Substitutions in a minibinder against 3-hydroxyacyl-ACP dehydratase

The target is the 3-hydroxyacyl-ACP dehydratase of Desulfuromonadia.

Target sequence: MGAAAMTTDLTLPMPARLLIPHRPPMQLVERLLSYADQAGEVEALFPADSLLAAADGTLDGVALVELLAQGYAVIKGYDDLLQGKEISKGYLVGLRKLRLTGTARTGERLLVRIRTVGSFEGFAVAEGEVERDGAVVASGTLKLWIVGDAAGEAA

Starting binder sequence: NKVEEVIEEFAEIIRGVIDDPENAERIIKIGKKFIKAYVKMASEKIIEDLKEMYSGFPYSSIMAGLLYEYFESQ

All structures here are computed, and every binding outcome is inferred from them rather than measured.

(1) In short, p.Tyr59Leu is predicted to bind far better than the starting design, the first template. Binder Tyr59, in helix 4, lies against target Val65 and Glu66, whereas leucine meets target Leu92 and hydrogen bonds through its backbone to Glu66. Binder helix 2 also gains contacts with target Leu51, Val62 and Val65. The smaller, nonpolar side chain may let the binder settle more closely. This mutant becomes the template.

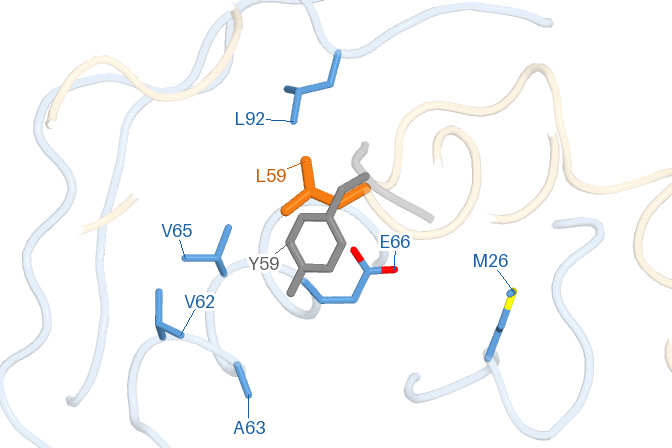
The p.Tyr59Leu substitution, with the old side chain in gray, the new one in orange and target residues, including Val65, Glu66 and Leu92, in blue. Dashes in these pictures mark polar contacts in a single prediction; the text goes by what most predictions agree on, which may be fewer bonds.

(2) The predicted affinity of p.Ala64Phe sinks far below that of the template. Both residues contact target Met26 from binder helix 4, but the mutant loses helix 2 contacts with target Met26, Leu51 and Val65, despite gains elsewhere. The ring may crowd a space suited to a methyl group.

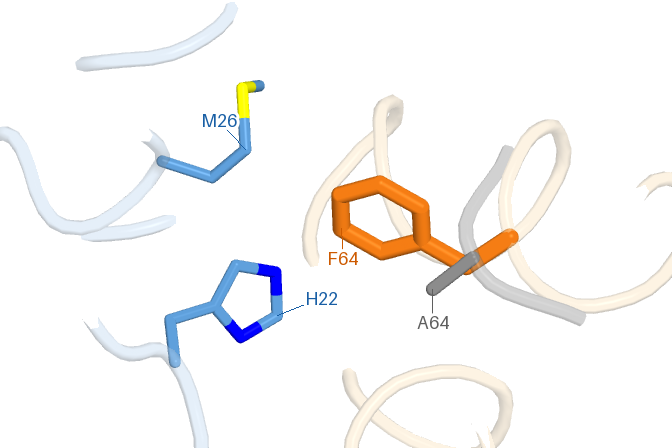
The p.Ala64Phe substitution beside target His22 and Met26.

(3) With p.Phe34Met, modelled binding stays about where it is. Methionine, like phenylalanine, reaches target Met26, Leu51 and Leu52 from binder helix 2, suggesting that this nonpolar patch does not require an aromatic ring. The template is retained.

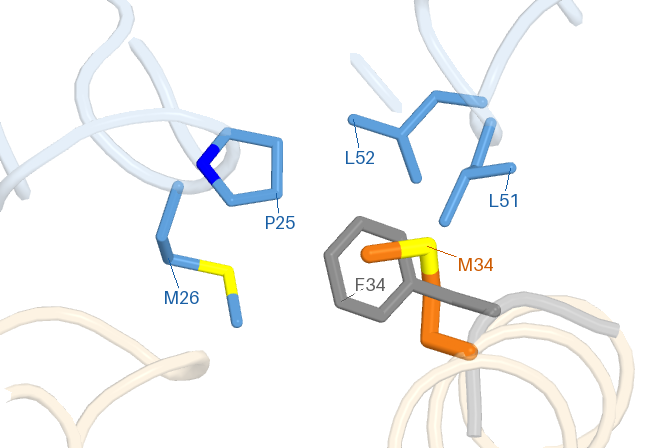
The p.Phe34Met substitution with target Pro25, Met26, Leu51 and Leu52.

(4) Under p.Arg26Ser, the interface is expected to become much weaker. Binder Arg26, in helix 2, forms a salt bridge with target Asp60 and rests against Val62. Serine only grazes target Val62, and binder Asp19 loses a backbone hydrogen bond with target Leu95. A short, neutral side chain probably replaces neither the reach nor the polar pairing of arginine.

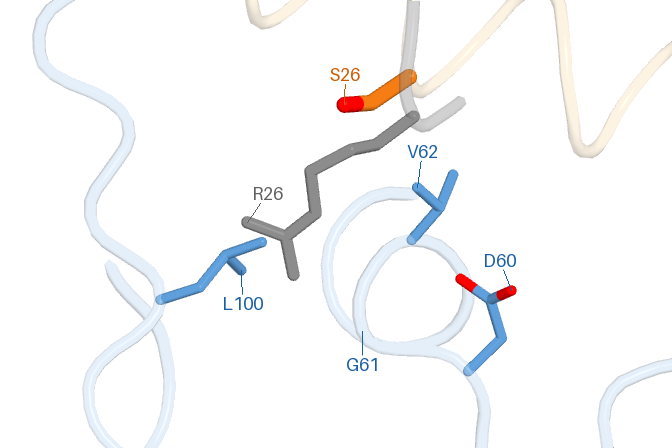
The p.Arg26Ser substitution with target Asp60, Gly61, Val62 and Leu100.

(5) Computed binding after p.Glu52His is weaker. Either residue, in binder helix 3, makes only marginal contact with target Pro21. Binder Phe57 gains contacts along target Ser88 to Gly90, while binder Met41 loses target Leu51. These shifts do not clearly explain the decline.

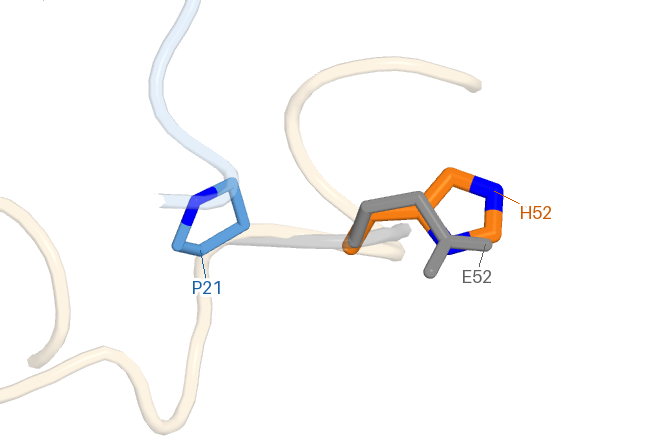
The p.Glu52His substitution near target Pro21.

(6) In brief, the prediction for p.Phe57Lys is far worse binding. Binder Phe57 projects from the loop between helices 3 and 4 into a site formed by target Tyr72, Ala73, Lys76, Gly90, Tyr91, Leu144 and Ile146. Lysine merely brushes target Lys89, and binder Ser55 loses its backbone hydrogen bond with target Gly90. A positive charge seems ill suited to a largely nonpolar pocket bordered by lysines.

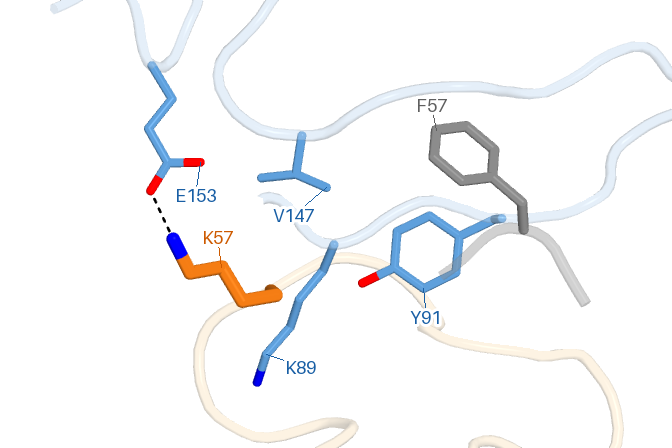
The p.Phe57Lys substitution, with the old binder overlaid on the new pose, near target Lys89, Tyr91, Val147 and Glu153.

(7) The modelled affinity of p.Leu67Tyr falls far below that of the template. Binder Leu67, in helix 4, has only slight contact with target Met26. The mutant cannot be placed reliably on the target, so its contacts offer no explanation, although a larger, more polar residue might disturb the binder's own fold.

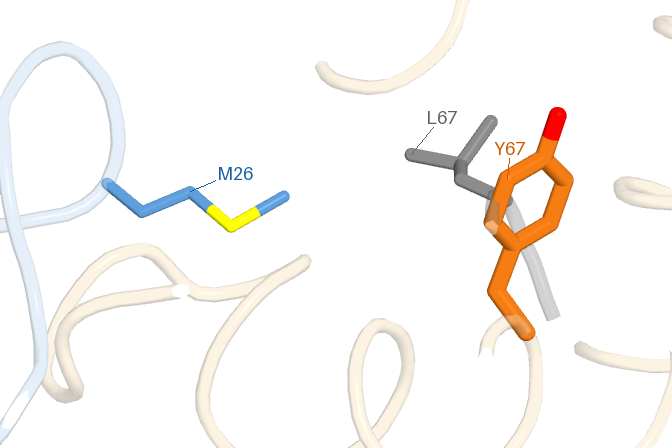
The p.Leu67Tyr mutant superimposed on the earlier design's pose, beside target Met26.

(8) With p.Val17Tyr, predicted binding goes down sharply. Binder Val17, in helix 1, lies along target Leu92, Val93 and Gly94 and shares a backbone hydrogen bond with Leu95. Tyrosine keeps all but the Gly94 contact, while binder Met41 loses target Leu51. These changes are modest for so large a decline, but the ring may be too bulky beside the target strand.

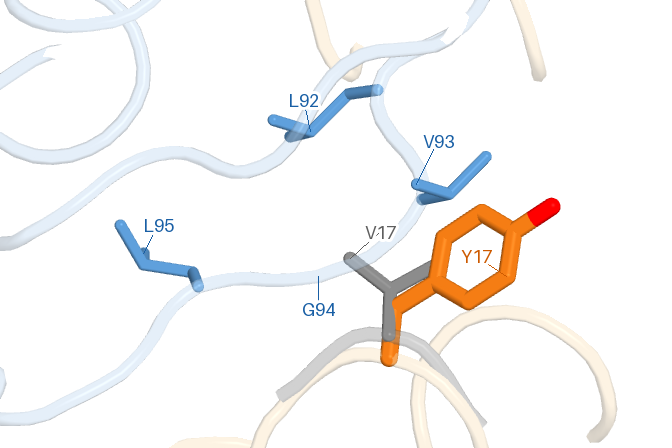
The p.Val17Tyr substitution along target Leu92 to Leu95.

(9) Under p.Val17Gln, the modelled interface becomes much weaker. Glutamine retains target Val93 and the backbone bond with Leu95, and trades valine's close fit against target Leu92 and Gly94 for hydrogen bonds involving Leu92 and Arg96. Together with the tyrosine result, this suggests a preference for an aliphatic side chain, since new hydrogen bonds need not repay the cost of removing an amide from water.

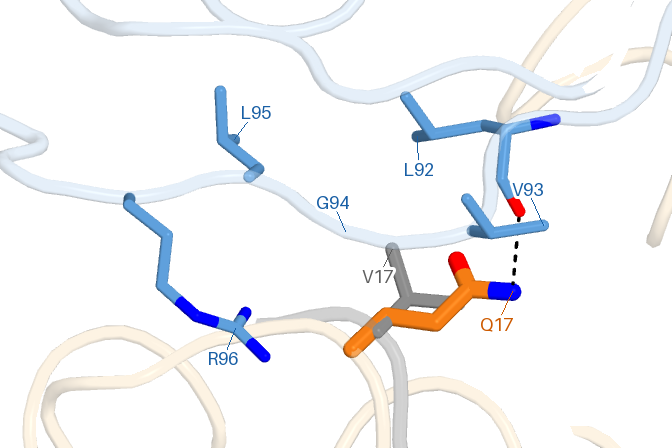
The p.Val17Gln substitution along target Leu92 to Arg96.

(10) Binding after p.Pro58Ser is predicted to be stronger. In the binder loop before helix 4, proline sits against target His22, Ala69, Gln70 and Ala73. Serine keeps Ala69 and hydrogen bonds to target His22 and Glu66. Satisfying these polar groups plausibly outweighs the lost nonpolar contacts, and binder Tyr54 now also meets target Tyr91. This mutant becomes the template.

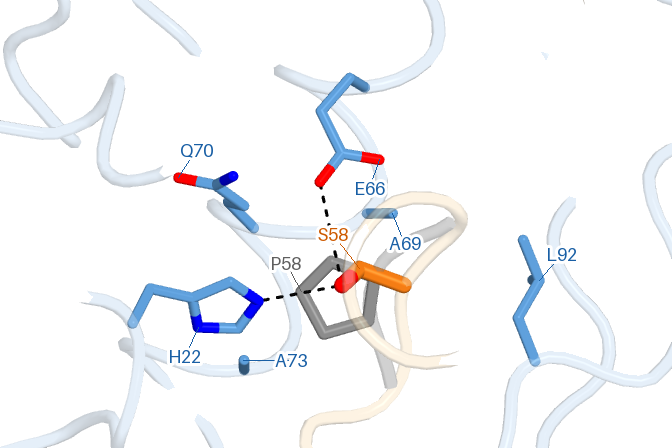
The p.Pro58Ser substitution with target His22, Glu66, Ala69, Gln70 and Ala73.

(11) In sum, p.Gly16Ser is expected to leave binding essentially unchanged. Glycine in binder helix 1 only skims target Val93, and serine has no consistent partner on the target, as befits a peripheral position. The substitution is not carried forward.

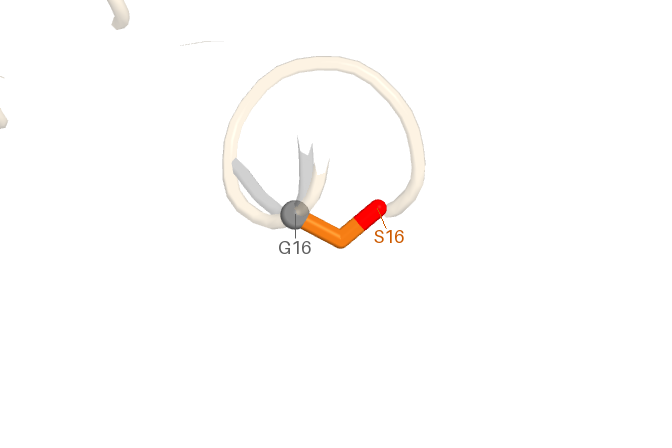
The p.Gly16Ser substitution, with no target residue close enough to be drawn.

(12) The computed affinity of p.Tyr38Asn drops far below that of the template. Binder Tyr38, in helix 2, covers target Pro25 and Met26, whereas asparagine makes no lasting target contact. Binder Ile30, Lys33 and Asp49 also lose contacts. The short amide probably cannot cover this nonpolar target loop as the ring does.

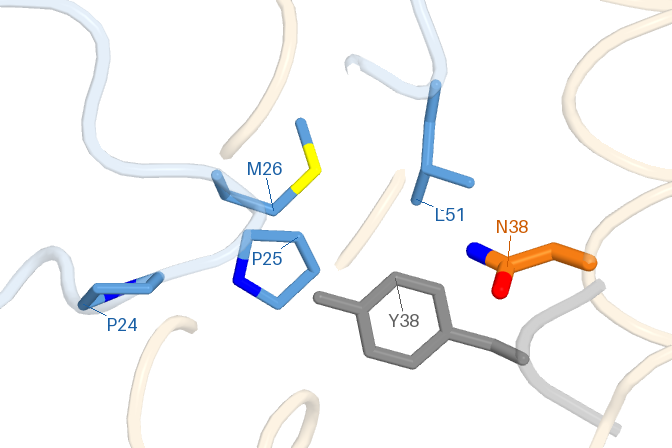
The p.Tyr38Asn substitution with target Pro24, Pro25, Met26 and Leu51.

(13) With p.Ser60Ala, predicted binding holds roughly steady. This residue of binder helix 4 loses its side-chain hydrogen bonds to target His22 and Glu66, but keeps its contact with target Met26 and its backbone bond to Glu66. The hydroxyl may be dispensable because binder Ser58 serves the same partners. The template keeps serine.

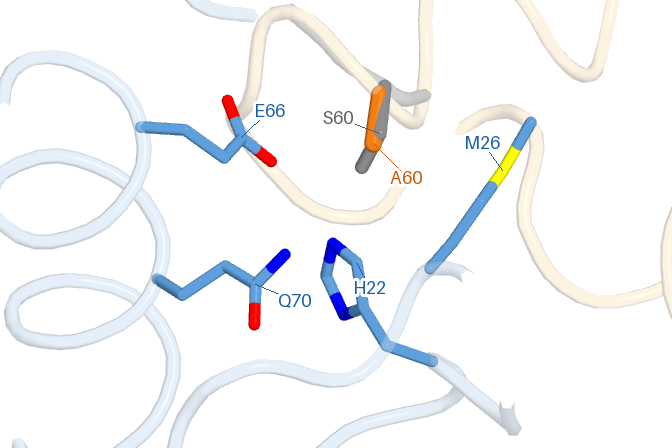
The p.Ser60Ala substitution with target His22, Met26, Glu66 and Gln70.

(14) Under p.Asn23Ile + p.Phe34Val, the interface is predicted to become stronger. Both positions lie in binder helix 2. Asn23 contacts only target Leu98, while isoleucine also reaches target Val62 and Leu100. Binder Val34 keeps target Leu51 but gives up Leu52. A better match to the nonpolar patch around Ile23 is a plausible cause, although neither substitution is tested alone. Both enter the template.

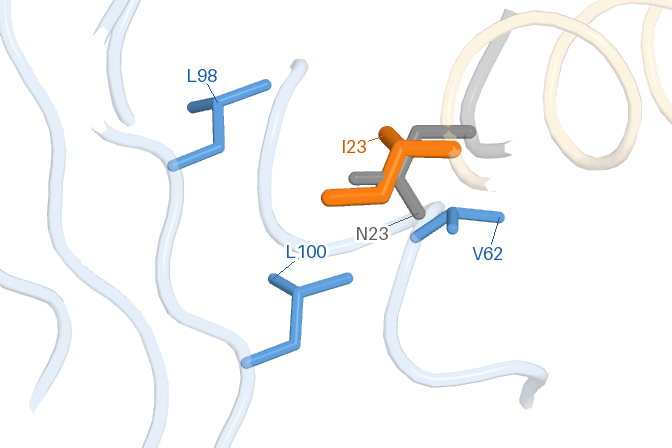
The p.Asn23Ile substitution with target Val62, Leu98 and Leu100.

(15) Modelled binding after p.Ile27Ala + p.Ser55Glu is about the same. In binder helix 2, Ile27 contacts target Val62 and Val65, whereas alanine scarcely reaches Val62. In the binder loop, Glu55 preserves serine's contacts with target Lys89, Gly90 and Tyr91 and adds a hydrogen bond to Tyr91. The loss and gain may cancel, or both may be minor. Neither substitution is kept.

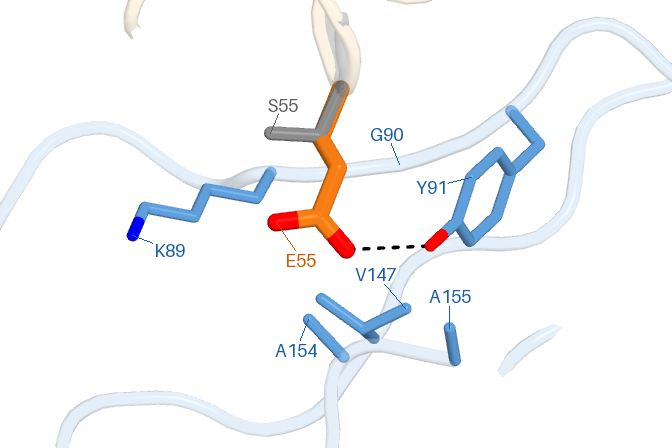
The p.Ser55Glu substitution beside target Lys89, Gly90 and Tyr91.

(16) Put briefly, p.Val17Leu + p.Phe57Tyr brings little change in predicted binding. Binder Leu17 keeps target Leu92, Val93 and the backbone hydrogen bonds, but no longer rests against Gly94 or Leu95, so losing Gly94 is unlikely by itself to explain the earlier results at this position. Binder Tyr57 occupies much the same pocket as phenylalanine. Conserving aliphatic and aromatic character, respectively, appears tolerable in combination. The template stands.

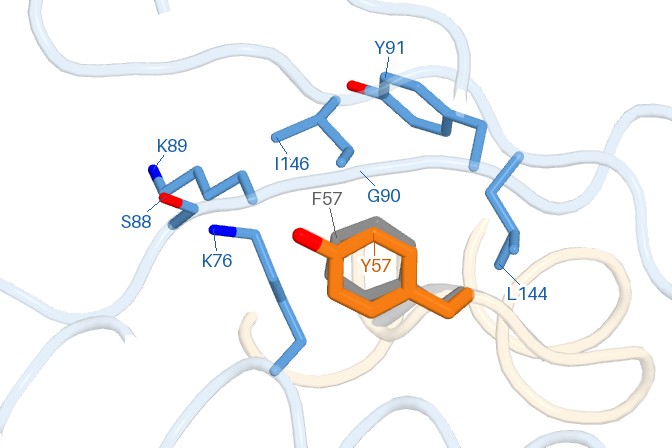
The p.Phe57Tyr substitution with target Lys76, Ser88 to Tyr91, Leu144 and Ile146.

(17) The predicted affinity of p.Arg26Trp + p.Ala37Tyr stays about level with that of the template. In binder helix 2, Trp26 replaces the salt bridge to target Asp60 with a hydrogen bond, keeps Val62 and adds Gly61 and Leu100. Binder Tyr37 keeps alanine's contact with target Leu51 and adds Pro25. Unlike serine, tryptophan may be large enough to stand in for arginine, though Tyr37 could be masking a loss. The pair is not carried forward.

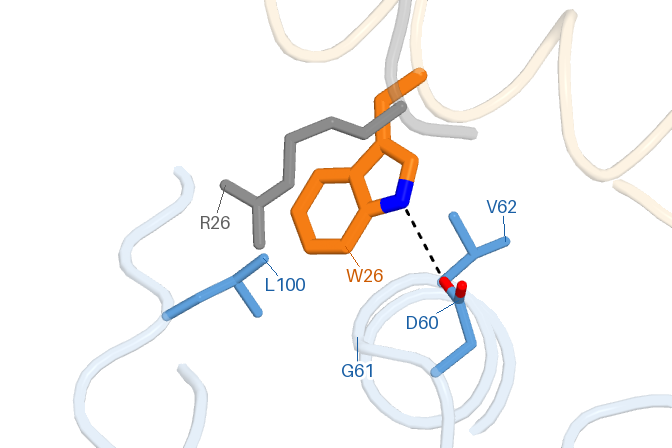
The p.Arg26Trp substitution with target Asp60, Gly61, Val62 and Leu100.

The highest-ranked design is mutant 14, which carries p.Asn23Ile + p.Phe34Val + p.Pro58Ser + p.Tyr59Leu. It is predicted to bind far better than the starting design, and its interface is modelled with confidence.

Final binder sequence: NKVEEVIEEFAEIIRGVIDDPEIAERIIKIGKKVIKAYVKMASEKIIEDLKEMYSGFSLSSIMAGLLYEYFESQ

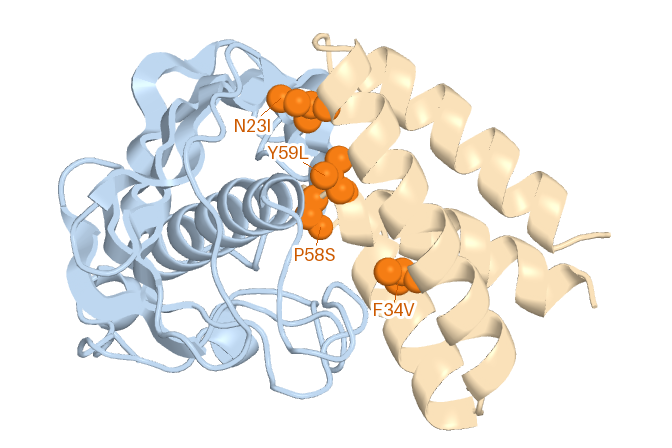
The final complex, with the target in pale blue, the binder in pale orange and side chains that differ from the start as orange spheres.

The predictions favor an aromatic residue at binder position 57, in the pocket lined by target Tyr72, Leu144 and Ile146. They favor serine at binder position 58, bonded to target His22 and Glu66, and leucine over tyrosine at 59. Along the target strand from Leu92 to Arg96, they favor an aliphatic residue at binder position 17, with its backbone paired to target Leu95. In binder helix 2, they prefer a long side chain at 26 that can bond to target Asp60 and cover Val62, and tyrosine at 38 against target Pro25. Binder Ile23 and Val34 are favored as a pair, each facing a nonpolar patch.

They disfavor lysine at binder position 57, tyrosine or glutamine at 17, short polar residues at 26 or 38, histidine at 52, and added aromatic bulk at 64 or 67. Extra hydrogen bonds do not by themselves improve predicted binding, and appear useful chiefly where the target presents polar side chains, as at His22 and Glu66.